# Mutations at an antibody interface with a Bacillaceae EndoU domain-containing protein

The antibody Fv covered a surface of strands and loops on an EndoU domain-containing protein from Bacillaceae. This surface was rich in lysine and arginine, with nonpolar side chains among them. All structures and outcomes here came from computational prediction, and none was measured at the bench.

Target sequence: KTGLNLGEGKAGNDGVELGTKGTGNDSIFSKGAMKHIFHGEVNKKRNTVGYHHESMMGGKIIEVTDPPNQYGVYRAIVEIEGKGKRVPSTFFPKNWNRVQVVDAIKQVYQNKRLIKDNLYEGTLPNGMRIQMRLDSEGKVKTAYPMY

Starting design: VH: EVKLEESGGGLVQPGGSMKLSCAASGFDSDDNSVDWVRQSPEKGLEWVAEIVEQYGESAIHYAESVKGRFTVSRDDSKSSVYLQMNSLRAEDTGIYYCSGDYLEYWGQGTLVTVSA VL: QVVLTQSPGIMSASPGEKVTITCSASSSVNEIYWFQQKPGTSPKLWIYSTSKLASGVPARFRGSGSGTSYSLTISRMEAEDAATYYCQQENPTSYTFGGGTKLEIK

This is the structural model for those sequences.
């Protein structure tokens, strides 16, 4: 993999960041995307949305509806800030760290294809498909794996 | 902004079928829902079913009273949501509303009468 | 599934009177929504998240409560407040409405 493992560097990470250095603050992620993906949130419509990787600070799994598949992807009914989410969340593998999730999204971003509206999809070398929603500037608002 | 208009109601015999349509526009493509809610003098407002989409993922939910008999579907090319009602019973009689964005917006309703 | 019981079913109030409508849940709920419906019209979201007024709702309306006990209060009844009021709560995969309270003007 070009550069260091997954592009960040720090306590506990291998720290690698190829492709993110083109233009100053040029992350492919929109503001708030990390919270959406790793913690979930309550949006302006008062709904709970997001939460696609279990973190120490994120939402709560209420019930796993689909066990980990061959890629380690699973689905669950979740609760965010004490309120149930009306659409089950699809999760990146639990044994991935946040750096691996971010790098997977960055990798598929480079070869994404339009599905519909602002929804795009790419595929990792191991066959895992990842969908993402982009904002009007082309930045990732959220991403989740396909089961 | 969000606009909803129901159609397709009418008179139907017990055991029969009917399909309601909800012309639904003005929704946020990232987060939206359409719900069917019915109303009768005896029961007041009764939630029936929901189709919800959040950031590419979706879910459909049904009230226990209609599960197995009613089906919700969506056709984005026609900006419409449908409620297919099968095995209709007298207690399904009522005004059927489609409601948008988690019950915030409501259409005018369409009357369904199930009677011999 | 949670059952919502509204009380009273029907009531009358004179202009200027304080009105209180209650909504009791069979088990604890996180929050309650209220809808107003006038004859021949669709329901309108009136109070959301227990106590927040929807757009255009007069300040004389107030929502309150927690757990299993919730209420809608009108500080001073006006003629246009005559309507049926429904409480509603959200389950993870469904919604539940109360039976309604018909509020009439004397």
């Amino acid at each position: 993999k070009t550069g260091l493992n997954l592009g960040e560097g720090k306590a506990g990470n291998d720290g690698v960041e190829l492709g993110t250095k083109g233009t100053g603050n040029d992350s492919i992620f929109s503001k708030g995307a990390m919270k959406h993906i790793f913690h979930g949130e309550v949006n302006k419509k008062r709904n709970t949305v997001g939460y696609h990787h279990e973190s120490m600070m994120g939402g709560k799994i209420i019930e796993v509806t689909d066990p980990p598949n061959q890629y380690g992807v699973y689905r669950a009914i979740v609760e965010i800030e004490g309120k149930g989410k009306r659409v089950p969340s699809t999760f990146f593998p639990k044994n991935w760290n946040r750096v691996q999730v971010v790098d997977a999204i960055k990798q598929v971003y480079q070869n994404k294809r339009l599905i519909k509206d602002n929804l795009y999809e790419g595929t990792l070398p191991n066959g895992m498909r990842i969908q993402m929603r982009l904002d009007s500037e082309g930045k990732v608002k959220t991403a989740y794996p396909m089961y | 902004e969000v606009k909803l208009e129901e159609s397709g109601g009418g008179l139907v015999q017990p055991g029969g079928s009917m399909k309601l349509s909800c012309a639904a526009s003005g929704f946020d493509s990232d987060d939206n829902s359409v719900d069917w809610v019915r109303q009768s003098p005896e029961k007041g407002l009764e939630w029936v079913a929901e189709i919800v989409e959040q950031y590419g993922e979706s879910a459909i939910h049904y009230a226990e009273s209609v599960k197995g008999r009613f089906t919700v579907s969506r056709d984005d090319s026609k900006s419409s949501v449908y409620l297919q009602m099968n095995s209709l019973r007298a207690e399904d009689t009522g005004i059927y509303y489609c409601s948008g964005d988690y019950l915030e917006y409501w259409g005018q309703g369409t009357l369904v009468t199930v009677s011999a | 599934q949670v059952v919502l019981t509204q009380s009273p079913g029907i009531m009358s109030a004179s202009p200027g009177e304080k009105v209180t409508i209650t909504c009791s849940a069979s088990s604890s709920v996180n929050e309650i929504y209220w809808f107003q419906q006038k004859p021949g019209t669709s329901p309108k979201l009136w109070i959301y998240s227990t106590s927040k007024l929807a757009s255009g709702v007069p300040a004389r309306f107030r929502g309150s409560g927690s757990g299993t006990s919730y209420s809608l209060t009108i500080s001073r009844m006006e003629a246009e407040d005559a309507a049926t009021y429904y409480c509603q709560q959200e389950n993870p995969t469904s919604y539940t409405f109360g039976g309604g309270t018909k509020l009439e003007i004397k």

Binder residues are marked HC (heavy chain) or LC (light chain), and unmarked residues belong to the target. Numbering runs sequentially along each chain. Each mutant was built on, and compared with, the working design, meaning the best so far.

## HC D30W/G56M

HC D30W/G56M was predicted to weaken binding. In CDR-H1, tryptophan lay against K116, D117, L119 and R133 but gave up the aspartate's salt bridges to R133 and K141. The CDR-H2 methionine packed against L119. The added bulk may not have repaid the lost charge pairing.

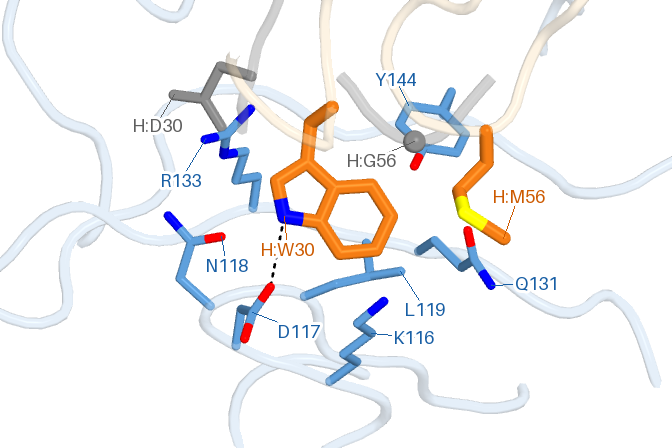
HC D30W/G56M near K116, D117, L119 and R133, with old side chains in gray, new ones in orange and target residues in blue. Dashes in these pictures mark polar contacts in a single prediction; a bond that most other predictions lack is treated as absent in the text.

## HC Q54E/E57L

The CDR-H2 pair HC Q54E/E57L was computed to be favorable and became the working design. HC E54 still rested on V49 and V87, shifted its backbone hydrogen-bond partner from T48 to G50, and gained a salt bridge to K85. HC L57 stayed against Y144 but lost the glutamate's hydrogen bond to T90. The new charge pair and a nonpolar neighbor for Y144 could both have helped.

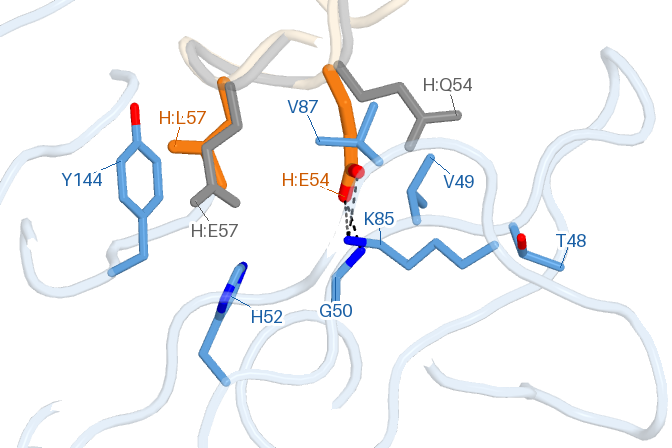
HC Q54E/E57L with V49, G50, K85, V87 and Y144.

## HC D31Q/E54T

A large predicted weakening of binding followed HC D31Q/E54T. In CDR-H1, glutamine preserved the hydrogen bonds to N43 and N47 but not the backbone bond to K45. The shorter threonine touched V49 and lost G50, K85 and V87. Both mutations removed negative charge facing a basic surface, a plausible shared cost.

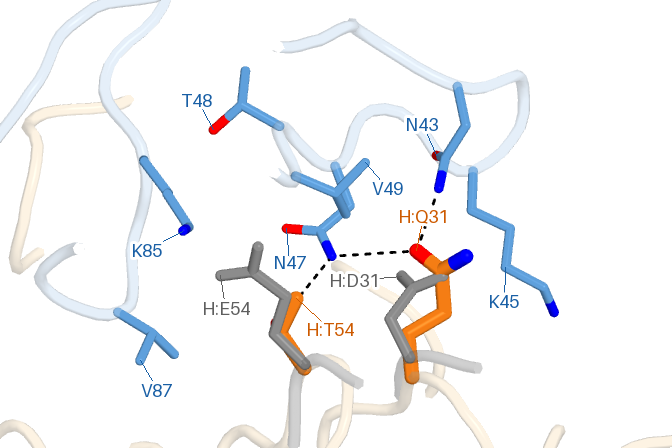
HC D31Q/E54T with N43, K45, N47, V49 and K85.

## HC D101F and LC P92Q

HC D101F with LC P92Q was computed to be unfavorable. The CDR-H3 aspartate had formed a salt bridge with K45, whereas phenylalanine found no stable partner. In CDR-L3, glutamine extended the proline's contact with G84 to I77 and K85. Neither this nor a new pairing of HC E104 with K45 appeared to compensate.

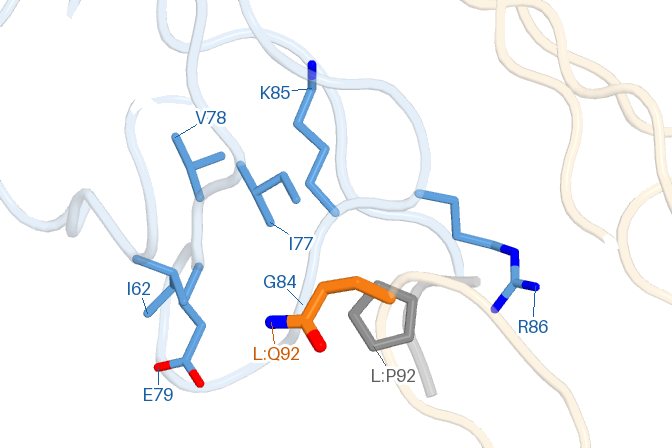
LC P92Q with I77, G84 and K85.

## HC N32Q/D101Q

HC N32Q/D101Q was predicted to weaken binding. HC N32 had only grazed K45, and neither glutamine held a lasting contact. Since aromatic and polar replacements of HC D101 both accompanied setbacks, its charge pairing with K45 probably mattered.

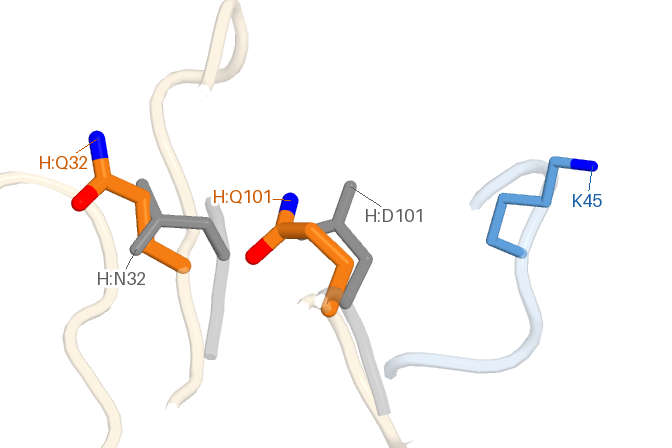
HC N32Q/D101Q with K45.

## HC Y55W

On its own, HC Y55W was computed to be unfavorable. Tryptophan retained the tyrosine's packing with H36, R133 and T142 and its backbone hydrogen bond to Y144, but exchanged V49 for K141. The larger ring may have fitted this CDR-H2 site less well.

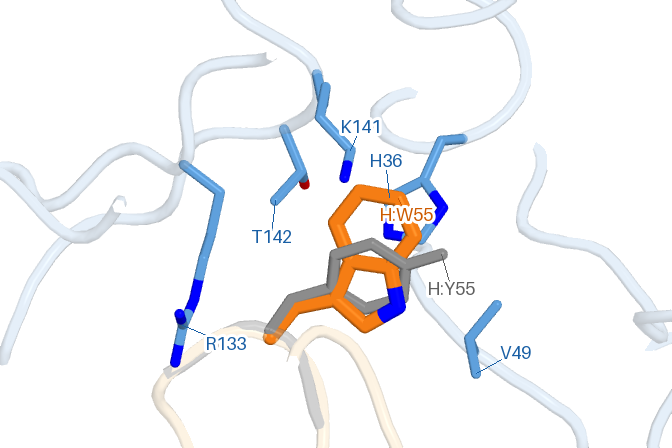
HC Y55W with H36, V49, R133, K141 and T142.

## HC Y55F/L57V

Predicted binding weakened with HC Y55F/L57V. Phenylalanine reproduced the tyrosine's contacts, while valine touched V87 in place of Y144. Valine may have been too short to reach Y144, although a cost from the missing tyrosine hydroxyl could not be excluded.

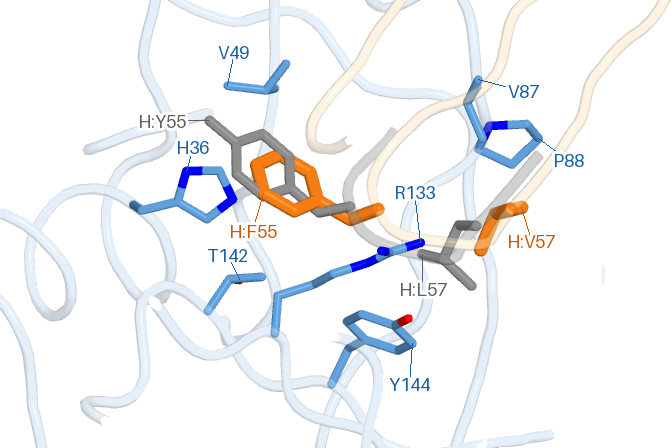
HC Y55F/L57V with H36, V49, V87, R133 and Y144.

## HC Y102F

HC Y102F, in CDR-H3, was predicted to strengthen binding and was carried forward. The ring remained against K45, N47 and R86, and a hydrogen bond to N47 gave way to a backbone bond with R46. Elsewhere, HC D31 gained a salt bridge to K45, while HC S29 and LC N91 made backbone hydrogen bonds to R133 and R86, respectively. Removing the hydroxyl may have let the interface settle more closely.

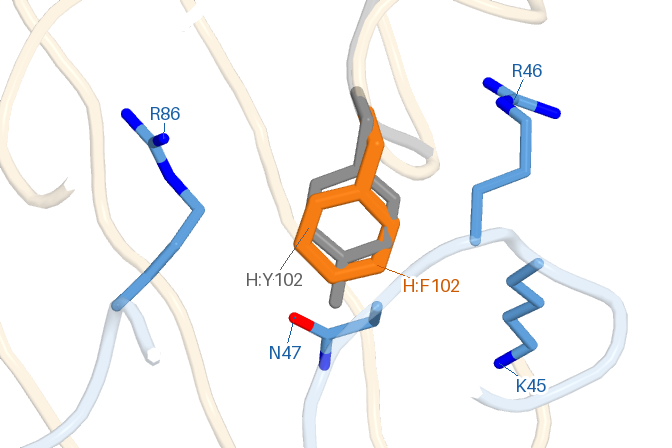
HC Y102F with K45, R46, N47 and R86.

## HC E104D

HC E104D was computed to be essentially neutral and was not retained. Both acids formed a salt bridge with R46, suggesting that this CDR-H3 position tolerated either length.

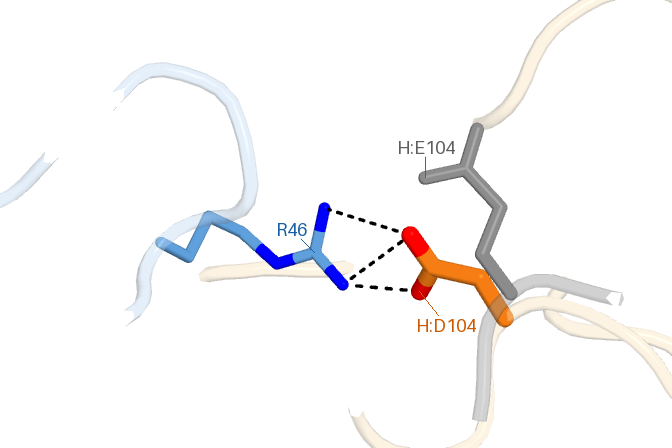
HC E104D with R46.

## HC E54L and LC S94N

Combining HC E54L with LC S94N was predicted to weaken binding greatly. Leucine lay against N47, K85 and V87, without the glutamate's salt bridge to K85, hydrogen bond to G50 or contact with V49. The CDR-L3 serine had merely brushed R86, and asparagine made no persistent contact. As with threonine, loss of HC E54 seemed a likely cause, though neither replacement was tested alone.

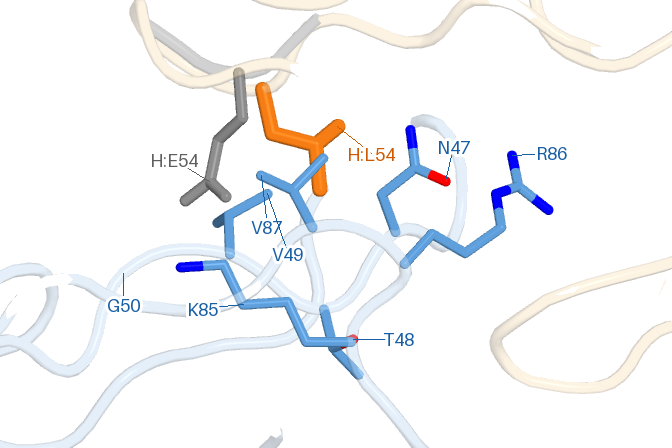
HC E54L with N47, V49, G50, K85 and V87.

## HC N32S

Predicted binding was little changed by HC N32S, and the working design stood. Serine, like asparagine, only skimmed K45, consistent with a peripheral role.

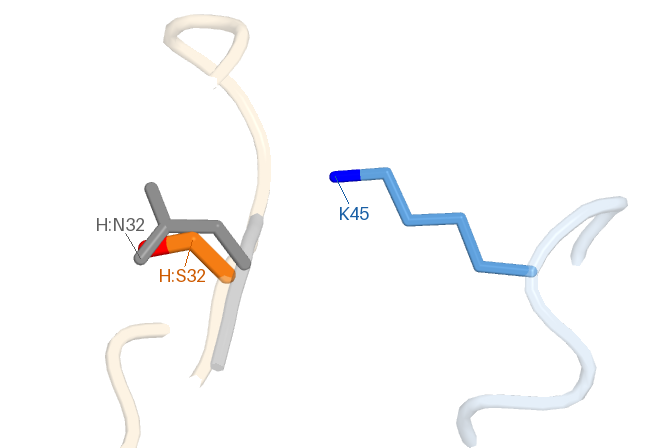
HC N32S with K45.

## HC S29H

HC S29H was computed to make no clear difference and was set aside. This CDR-H1 residue kept its backbone hydrogen bond to R133 and traded a bond with N118 for bonding and packing with D117. HC Y55 lost its backbone bond to Y144, so gains and losses may have canceled.

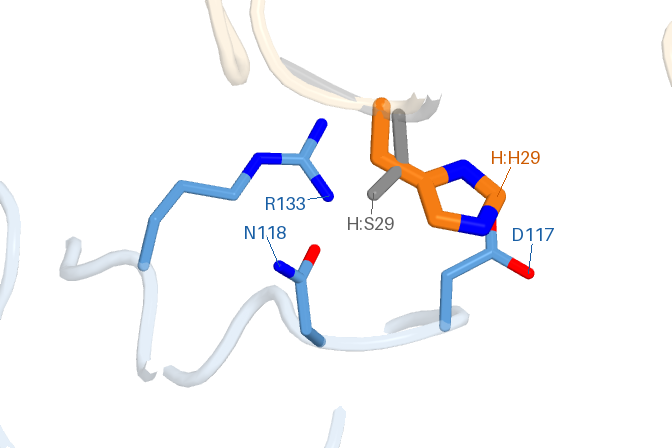
HC S29H with D117, N118 and R133.

## HC E53Q and LC P92Y

Together, HC E53Q and LC P92Y were predicted to strengthen binding, and both entered the working design. In CDR-H2, HC E53 no longer had a stable partner, and glutamine only approached V87. Tyrosine reached beyond the proline's contact with G84 to cover I62, I77 and E79, also hydrogen-bonding to E79. This newly covered patch seemed the likelier source of the gain, although the mutations were not separated and HC D30 also regained its salt bridge to R133.

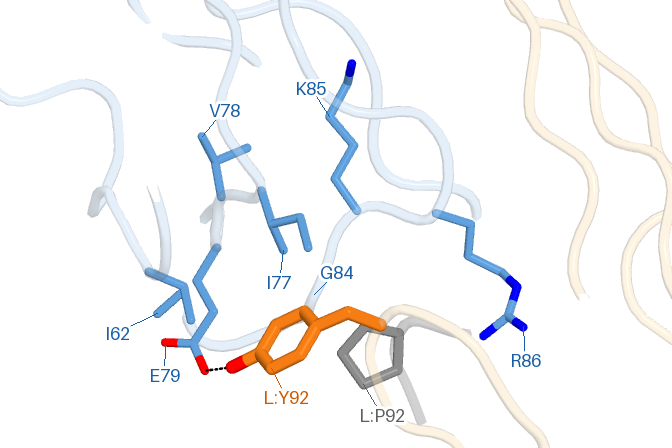
LC P92Y with I62, I77, E79 and G84.

## HC F102Q and LC Y92H

HC F102Q with LC Y92H was computed to be unfavorable. Glutamine hydrogen-bonded to N47 and the R46 backbone but lost the ring's packing against N47 and R86. Histidine retained I62, I77 and G84 but lost E79. Either or both losses could have been responsible.

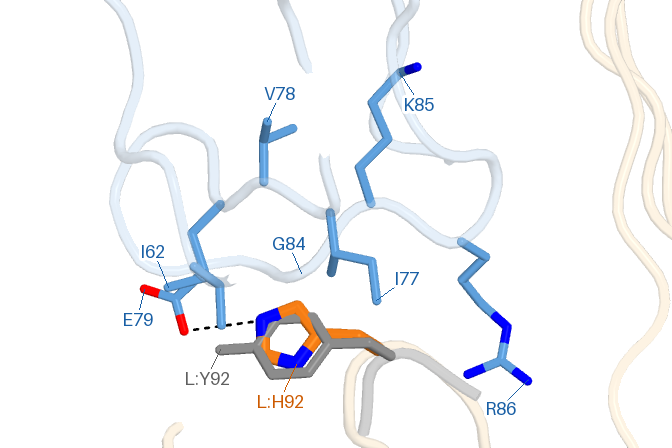
LC Y92H with I62, I77, E79 and G84.

## HC E50D/L57F

Weaker binding was predicted for HC E50D/L57F. In CDR-H2, aspartate preserved the salt bridge to R86 but not the glutamate's packing against it, and HC F102 also lost that arginine. Phenylalanine added T90 to the leucine's contacts with Y144 and M146. Looser enclosure of R86 may have outweighed this addition, or the ring itself may have fitted poorly.

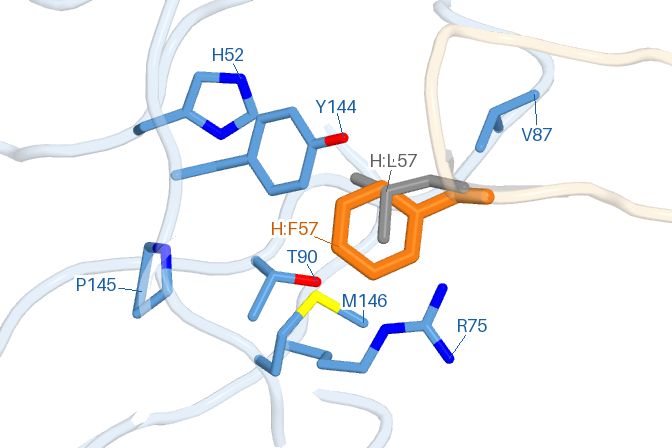
HC L57F with T90, Y144 and M146.

## The final design

The best design carried HC E53Q/Q54E/E57L/Y102F and LC P92Y. It was predicted to bind far more strongly than the starting design, and its interface was modelled with confidence.

Final design: VH: EVKLEESGGGLVQPGGSMKLSCAASGFDSDDNSVDWVRQSPEKGLEWVAEIVQEYGLSAIHYAESVKGRFTVSRDDSKSSVYLQMNSLRAEDTGIYYCSGDFLEYWGQGTLVTVSA VL: QVVLTQSPGIMSASPGEKVTITCSASSSVNEIYWFQQKPGTSPKLWIYSTSKLASGVPARFRGSGSGTSYSLTISRMEAEDAATYYCQQENYTSYTFGGGTKLEIK

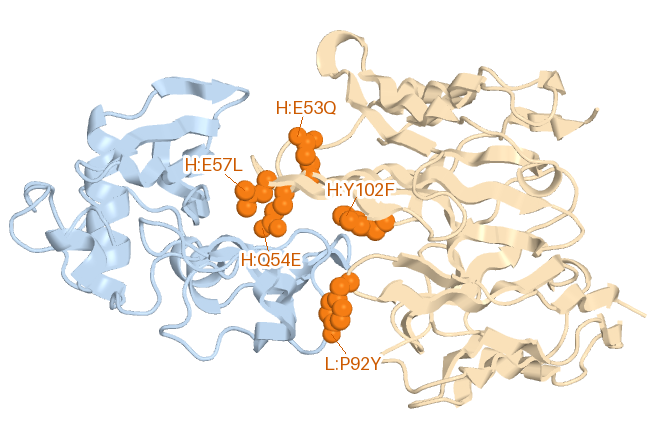
The whole final complex, with the target in pale blue, the binder in pale orange and side chains differing from the start as orange spheres.

## What the predictions favored against this target

The predictions favored acidic residues facing the target's basic side chains: HC E54 at K85, HC D31 and HC D101 at K45, HC D30 at R133 and K141, and HC E50 at R86. Either acid served at HC 104, opposite R46.

Among these charges, they favored well-fitted nonpolar and aromatic groups: phenylalanine at HC 102 against N47 and R86, tyrosine at HC 55 by R133 and T142, leucine at HC 57 against Y144 and M146, and tyrosine at LC 92 over I62, I77 and E79. Modest changes at HC 29 and HC 32 made little difference.

The main thing to avoid was neutralizing an acid engaged in a salt bridge, with the largest predicted losses in mutants lacking HC E54. Tryptophan at HC 55 was also disfavored, as were mutants that resized HC L57 or replaced HC F102 and LC Y92 with smaller polar residues. Most of these preferences rested on paired mutations and were less certain than those tested singly.